Nanobody mutants against a bacterial transcriptional regulator

The surface covered by the nanobody was a mostly helical patch of a bacterial transcriptional regulator, with a short loop and a mix of nonpolar, polar and acidic side chains. All structures and binding effects here came from computation, and none was measured.

Target sequence: MSHNNDSVRNKLIEITDKGLMLKAIALNVGIDVNDLSRFKGGMECLKQSDIEVLSEYLNAVVIPQWNSVTRELSPKREISFDLLRELD

Starting nanobody: QVQLVESGGGLVQAGASLRLSCAASGSGLSDNTARMGWYRQAPGKQRELVAAIFVRVGLTNYADSVKGRFTISRDRAKNMVYLQMNSLKPEDTAVYYCNFIYRVGGSREESWGQGTQVTVSS

Backbone model:
């Protein structure tokens, strides 16, 4: 599948604007946070394999403040139940 | 350096189940792993993602063709990742590879296993 770098960058901007910390995203996908910051800012500094993994992660993430993630939601396209129990 | 070894492949009839295992060894495994995944490659085709787990957040991702039939899981204590494959179809015939994304001394690293053959006969 072809990944549009600009589409992934726009999703990264959207997710971080809605409150998910860039450092947390970097840790969760295994990308250096400085490279991720530069990518967010417009640089083409990530390998395509990194962009694919980043896209995979961003498409699966649901920001909890948009919906209740407890008793009202199925975990299909959302942060998993195990994540909710381990959030700090 | 993390080393990965897959096992559990074989020849089965359609509708059967198999459980693939991936054993990881090496320094720095448990606290430095970001993502574990299973990929497959059929003859003449490109390697494709089957299932992945982002281990820090517990978020899982599955290919559409395997949703509801395959389950990725891990055993943190044994440094193992598993792929439970139920309701196998001939289309699932492929070499299955495990893949880990992790950090060593702050650097991102990626390891692949050697692959295990799964053959599903009709």
């Amino acid at each position: 599948m072809s990944h549009n770098n600009d589409s992934v960058r726009n999703k990264l901007i959207e997710i971080t604007d809605k409150g998910l910390m860039l450092k947390a995203i970097a840790l969760n996908v295994g990308i250096d946070v400085n490279d991720l910051s530069r990518f967010k800012g417009g640089m083409e500094c990530l390998k395509q394999s990194d962009i694919e993994v980043l896209s995979e992660y961003l498409n699966a993430v649901v920001i909890p403040q948009w919906n209740s993630v407890t008793r009202e939601l199925s975990p299909k396209r959302e942060i998993s139940f195990d994540l909710l129990r381990e959030l700090d | 350096q993390v080393q990965l070894v897959e096992s559990g492949g074989g020849l089965v009839q359609a509708g059967a189940s198999l459980r693939l295992s991936c054993a990881a060894s090496g320094s720095g495994l448990s606290d430095n792993t970001a993502r574990m995944g299973w990929y497959r490659q059929a003859p003449g085709k490109q390697r494709e993602l089957v299932a992945a787990i982002f281990v820090r957040v517990g978020l899982t991702n599955y290919a559409d063709s395997v949703k509801g039939r395959f389950t990725i899981s891990r055993d943190r204590a044994k440094n193992m990742v598993y792929l439970q494959m139920n309701s196998l179809k001939p289309e699932d015939t492929a070499v299955y590879y495990c893949n880990f994304i992790y950090r060593v001394g702050g650097s991102r690293e990626e390891s692949w296993g050697q692959g295990t053959q799964v053959t599903v006969s009709s």

Residues were numbered sequentially along each chain, without an antibody numbering scheme. Every mutation was in the binder, and each mutant was compared with its parent, the best design up to then. The starting nanobody could not be placed reliably on the target.

A34L/F54W/L59A came out ahead in the prediction and became the parent. In CDR2, Trp54 lay against target Val29, Val53, Glu56 and Tyr57, and Ala59 against target Ala60 and Val61. Leu34 in CDR1 only grazed target residues 27 to 30. The broad indole plausibly suited this largely nonpolar patch, although the three mutations were not separated.

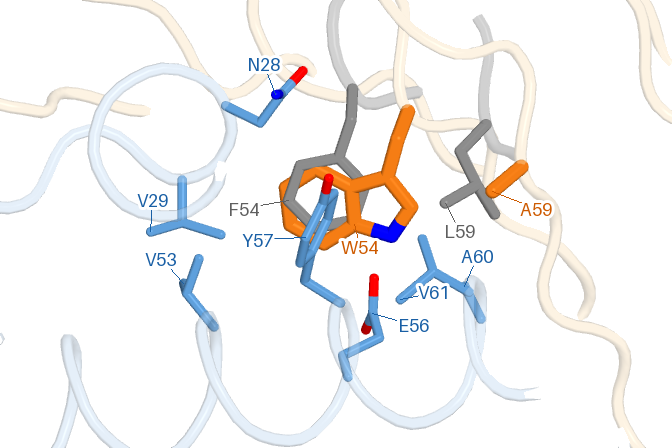
F54W and L59A near target Val29, Val53, Tyr57, Ala60 and Val61, with old side chains gray, new ones orange and target residues blue. These views use one predicted model apiece and draw its polar contacts as dashes; the discussion ignores those that don't recur across predictions.

R35H/R56Y/R108V came out far behind, with no dependable binding mode. In the parent, Arg35 in CDR1 formed a salt bridge with target Glu56, and Arg56 in CDR2 rested on target Leu27 and Asn28. Arg108 in CDR3 paired with target Asp50, lay against Val53 and hydrogen-bonded to the target backbone at Gly30 and Ser49. Removing both salt bridges probably contributed.

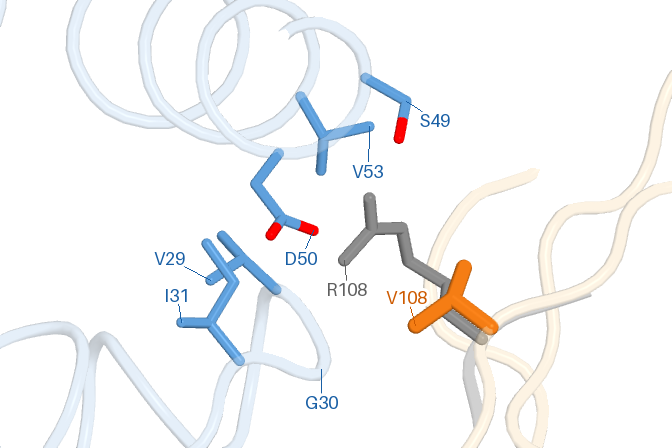
R108V laid onto the parent's pose, near target Gly30, Ser49, Asp50 and Val53.

W54R/R108Y also fell far behind in the prediction and could not be docked convincingly. Arginine put a charge where the indole had covered target Val29, Val53 and Tyr57, while tyrosine offered none to target Asp50. Either could have been responsible.

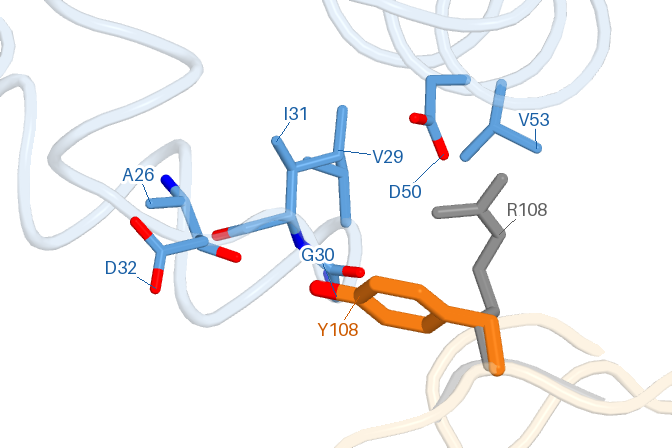
R108Y laid onto the parent's pose, near target Gly30, Asp50 and Val53.

W54N/N61I came out behind, in a different pose. Binder Asn54 hydrogen-bonded to the backbone of target Leu27 and touched Asn28. In CDR2, Asn61 had hydrogen-bonded to the backbone of target Glu56 and touched Ala60, whereas Ile61 met target Val29, Glu56 and Tyr57. Isoleucine thus took over part of the tryptophan's site, apparently without making up for it.

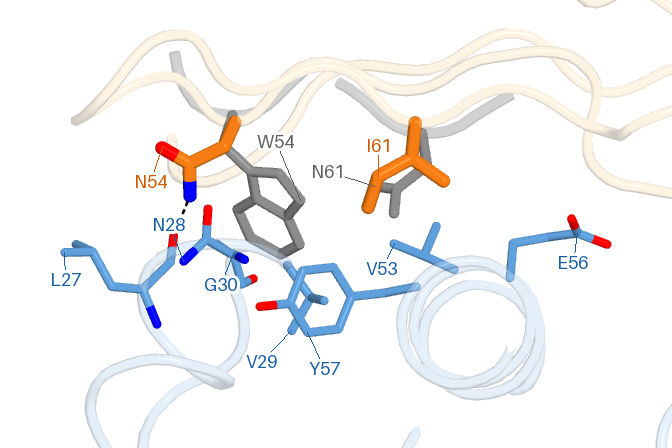
W54N and N61I near target Leu27, Asn28, Val29 and Tyr57, with the old binder laid onto the new pose.

With L34D/T60S/R103S the prediction put the mutant far behind, and its placement was uncertain. All three original contacts had been faint: Leu34 with target residues 27 to 30, Thr60 in CDR2 with target Ala60, and Arg103 in CDR3 with target Gly30 and Ile31. They did not explain so large a drop, though aspartate may have been unwelcome beside an uncharged stretch.

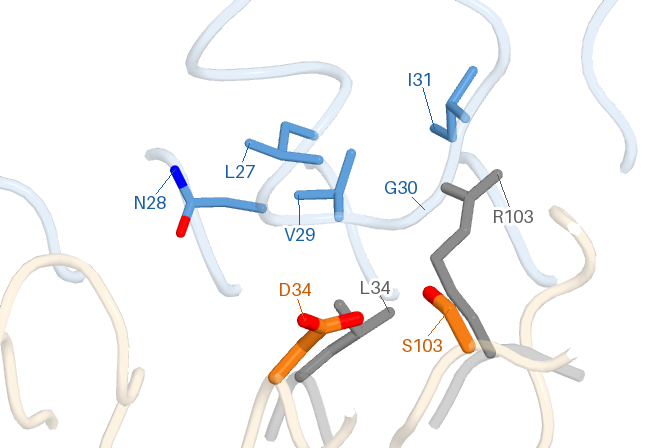
L34D and R103S beside target Leu27 through Ile31.

R35S/R108S came out far behind and yielded no trustworthy complex. Short, neutral serines could not reproduce the salt bridges to target Glu56 and Asp50. This again suggested that losing both was costly, without showing which mattered more.

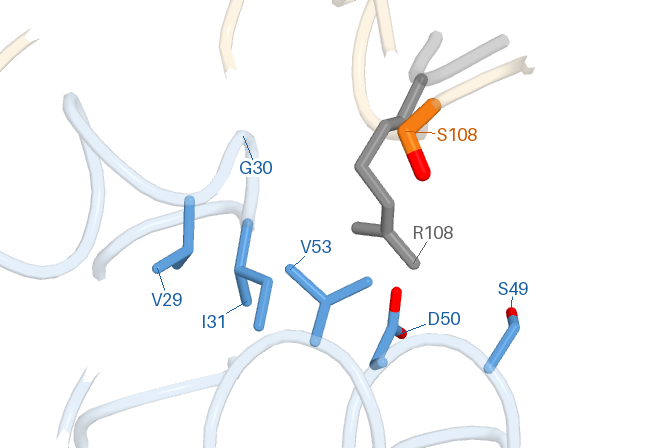
R108S laid onto the parent's pose, near target Ser49, Asp50 and Val53.

W54F/A59F/T60E ended far behind as well, without a settled pose. Phenylalanine offered less ring surface than Trp54 to target Val53 and Tyr57, and much more bulk than Ala59 beside target Ala60 and Val61. Glutamate added an acid near an already acidic helix. The smaller residue at 54 and larger one at 59 echoed the starting design.

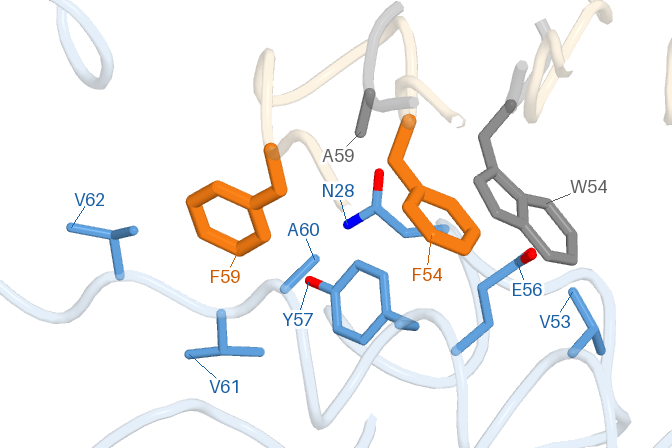
W54F and A59F near target Val53, Tyr57, Ala60 and Val61.

I101L/R103P, both in CDR3, came out ahead in the prediction and was carried forward. Leu101 brushed target Val53 as isoleucine had, and Pro103 kept no lasting contact where arginine had skimmed target Gly30 and Ile31. The pose moved, and binder Trp54 left target Val29 while binder Asn61 lost its packing against target Glu56. These contacts did not account for the gain, which may have involved proline restraining the loop.

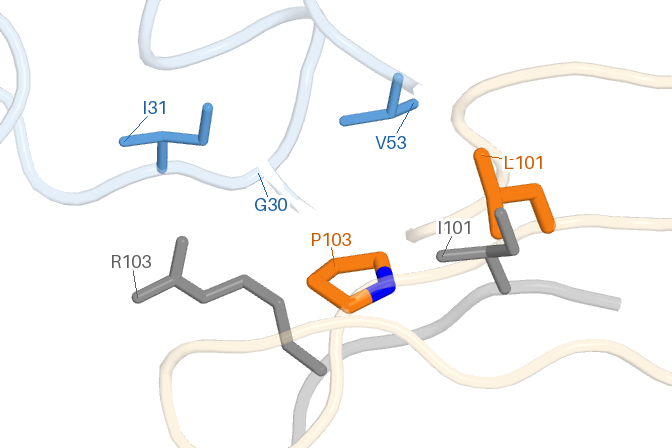
R103P and I101L near target Gly30, Ile31 and Val53.

L34P/R56Q came out far behind the new parent. Pro34 pressed on target Asn28, which leucine had only grazed, and Gln56 traded arginine's contact with target Leu27 and Asn28 for a hydrogen bond to the latter. In the shifted pose, Trp54 regained target Val29 and hydrogen-bonded to target Glu56, Pro103 reached target Leu27, and Ala59 left target Val61. The added contacts did not explain the drop; proline may have distorted CDR1.

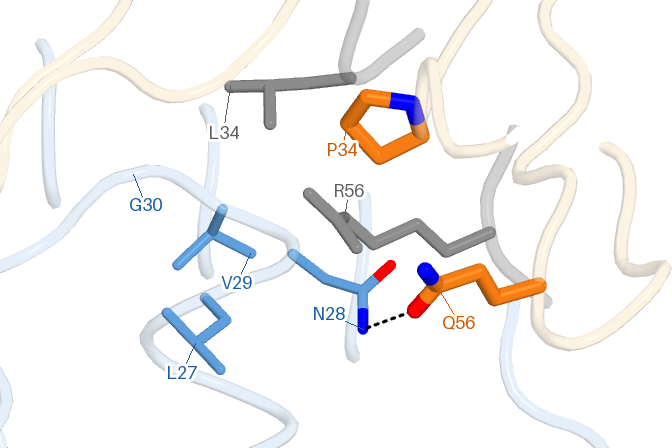
R56Q and L34P beside target Leu27 through Gly30.

R56K/T60V/R108W landed far behind in the prediction, with no credible placement. Lysine kept the charge beside target Leu27 and Asn28, and valine altered only a marginal contact with target Ala60. Tryptophan looked the likelier problem, since this parent's Arg108 hydrogen-bonded to target Ser49 and the backbone of Val29 and Gly30 while pairing with Asp50.

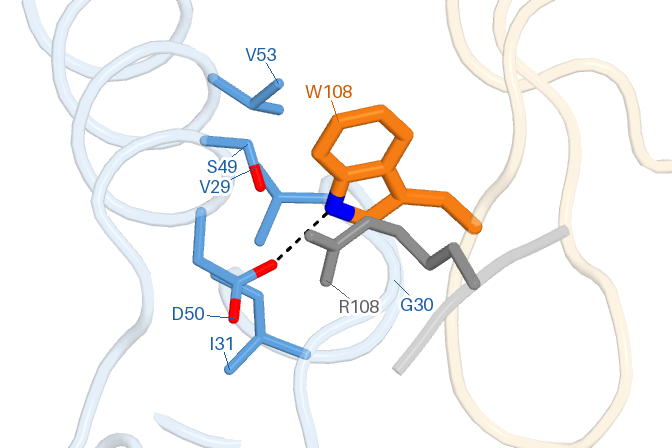
R108W near target Val29, Gly30, Ser49, Asp50 and Val53.

V57Y/N61S/S107I came out behind. In CDR2, the binder's new Tyr57 leaned on target Val61, which valine had only skimmed, and Ser61 lost the hydrogen bond to the backbone of target Glu56. In CDR3, Ile107 touched target Asp32 in place of serine's hydrogen bond to target Lys47. As the pose moved, binder Leu34 and Trp54 gained contacts while Arg56, Ala59 and Arg108 lost some. The extra packing apparently did not repay these losses.

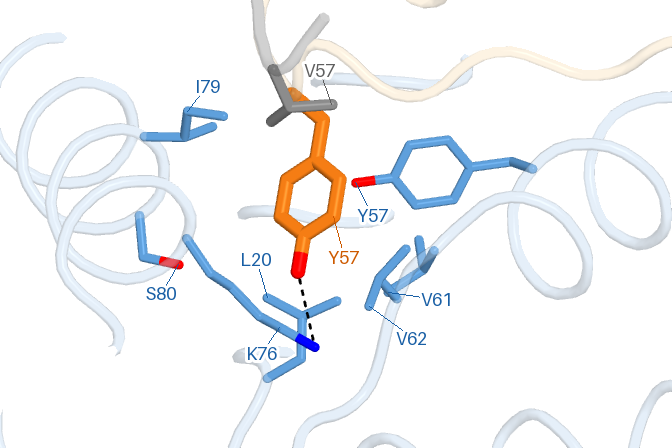
V57Y near target Tyr57, Val61 and Val62, with the old binder laid onto the new pose.

R56Y/N61I came out about level in the prediction, so the parent stayed. Tyr56 kept contact with target Asn28 but not Leu27, and Ile61 exchanged the backbone hydrogen bond for packing against target Glu56 and Ala60. A shift brought Trp54 onto target Val29 and into a hydrogen bond with target Glu56. Neither Arg56 nor Asn61 seemed essential to the binder.

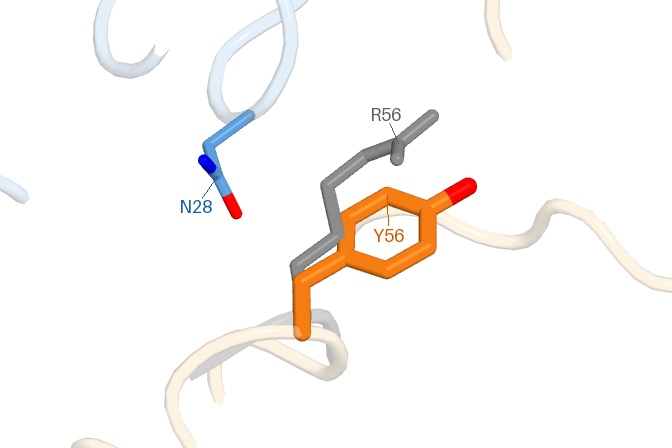
R56Y beside target Asn28, with the old binder laid onto the new pose.

N61M/R108I finished far behind. Met61 lay against target Glu56 and Ala60 without asparagine's hydrogen bond. Ile108 contacted target Val29, Ile31, Asp50 and Val53 and made a backbone hydrogen bond to Asp50, but lost the salt bridge and arginine's other hydrogen bonds. The shifted pose added packing by binder Leu34, Trp54 and Leu101 and took Ala59 off target Val61. A nonpolar side chain against an aspartate was a plausible liability.

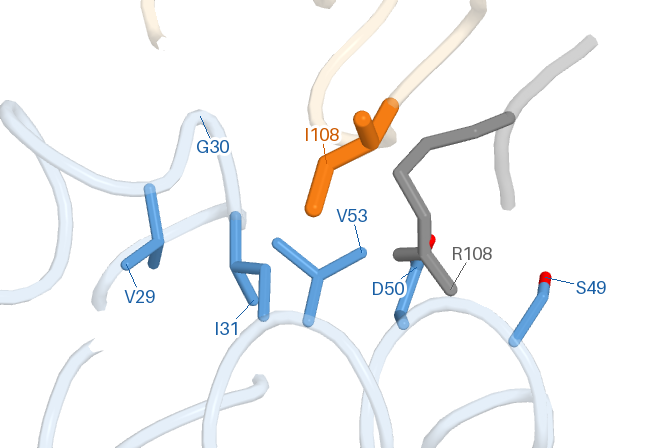
R108I near target Val29, Ile31, Asp50 and Val53.

R56I/T60V/R108L came out far behind in the prediction and could not be positioned reliably. Isoleucine near target Leu27 and valine near target Ala60 seemed chemically reasonable, but leucine could supply none of Arg108's side-chain bonds around target Asp50.

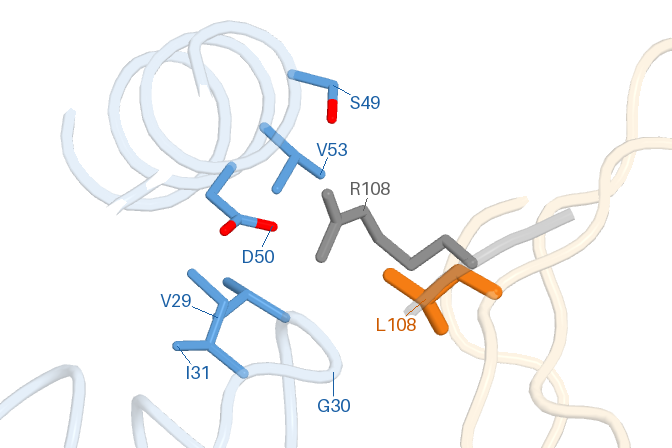
R108L laid onto the parent's pose, near target Gly30, Ser49 and Asp50.

R56E/A59G/R108S came out roughly even with the parent, which was kept. All three contacts weakened: binder Glu56 only brushed target Asn28, Gly59 brushed target Ala60, and Ser108 sat loosely near target Asp50 and its neighbors. In the shifted pose, binder Gly106 formed a backbone-to-backbone hydrogen bond with target Asp32, Trp54 reached target Val29, and Leu101 closed on target Val53. These gains may have compensated, and Arg108 was evidently dispensable in this combination.

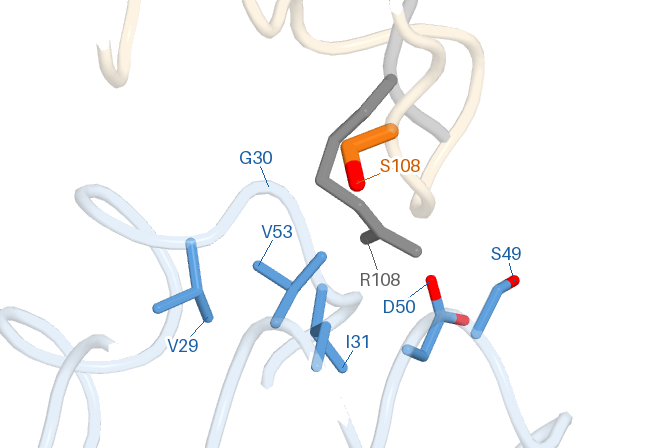
R108S near target Val29, Gly30, Asp50 and Val53.

R56K/N61S/R108H was far behind in the prediction. Lys56 preserved the contacts with target Leu27 and Asn28, but Ser61 lost the bond to target Glu56. His108 hydrogen-bonded to target Asp50 and the Val29 backbone and touched Val53, without a salt bridge. The pose shifted, drawing Leu101 onto target Val53 and Ala59 off target Val61. The combined polar losses may have mattered, since losing the salt bridge had not always been costly.

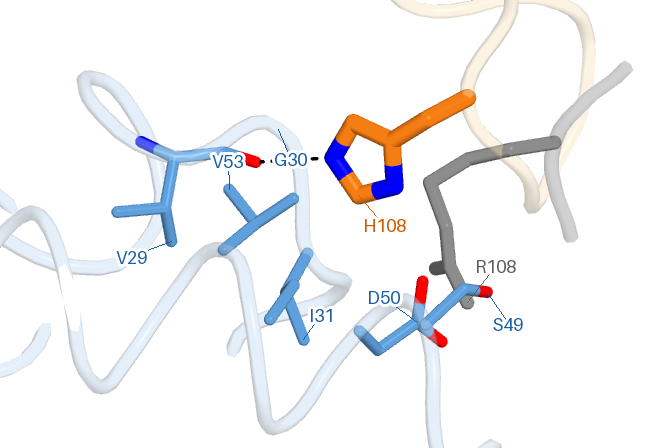
R108H near target Val29, Asp50 and Val53.

R56I/T60I/P103M came out ahead and became the parent. Ile56 covered target Leu27 and Asn28 as arginine had, Ile60 still only skimmed target Ala60, and Met103 met target Gly30, where proline had no lasting partner. The pose shifted so that binder framework residues reached target Glu56, Tyr39 by a hydrogen bond and Leu49 by packing. The backbone of binder Val57 hydrogen-bonded to target Asn28, while Ala59 left target Val61 and Asn61 lost its bond to target Glu56. The gain may have come from this reseating, and could not be assigned to one mutation.

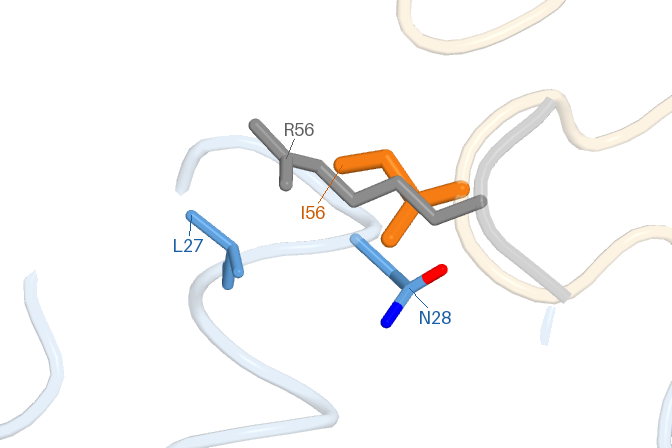
R56I beside target Leu27 and Asn28.

This mutant was the best overall, far ahead of the start in the prediction, with a moderately confident modelled interface. It carried A34L/F54W/R56I/L59A/T60I/I101L/R103M.

Final nanobody: QVQLVESGGGLVQAGASLRLSCAASGSGLSDNTLRMGWYRQAPGKQRELVAAIWVIVGAINYADSVKGRFTISRDRAKNMVYLQMNSLKPEDTAVYYCNFLYMVGGSREESWGQGTQVTVSS

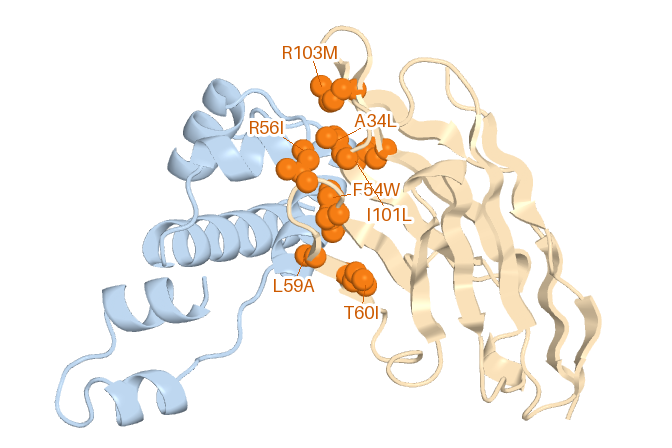
The whole final complex, with the target pale blue, the binder pale orange and side chains that differ from the start as orange spheres.

For this target, the predictions favored a large aromatic center flanked by partners for two acids. Binder Trp54 covered target Val29, Val53, Glu56 and Tyr57, and every mutant that replaced it came out behind. Binder Arg35 paired with target Glu56, supported by Tyr39 and Leu49, although it was only ever changed together with Arg108. Binder Arg108 paired with target Asp50 and bonded to the nearby loop backbone; only one mutant lacking it, with serine there, stayed level.

Around that center, the predictions favored nonpolar binder residues: Leu34 against target Val29, Leu101 against target Val53, Met103 against target Gly30 and a small Ala59 against target Ala60. Binder positions 56 and 61 appeared more tolerant, with Ile56 serving beside target Leu27 and Asn28. Since no mutation was tried alone, the cautions remained inferences. The predictions argued against shrinking or charging position 54, removing both salt bridges, placing hydrophobic or aromatic residues at 108, putting aspartate or proline at 34, and adding bulk at 59.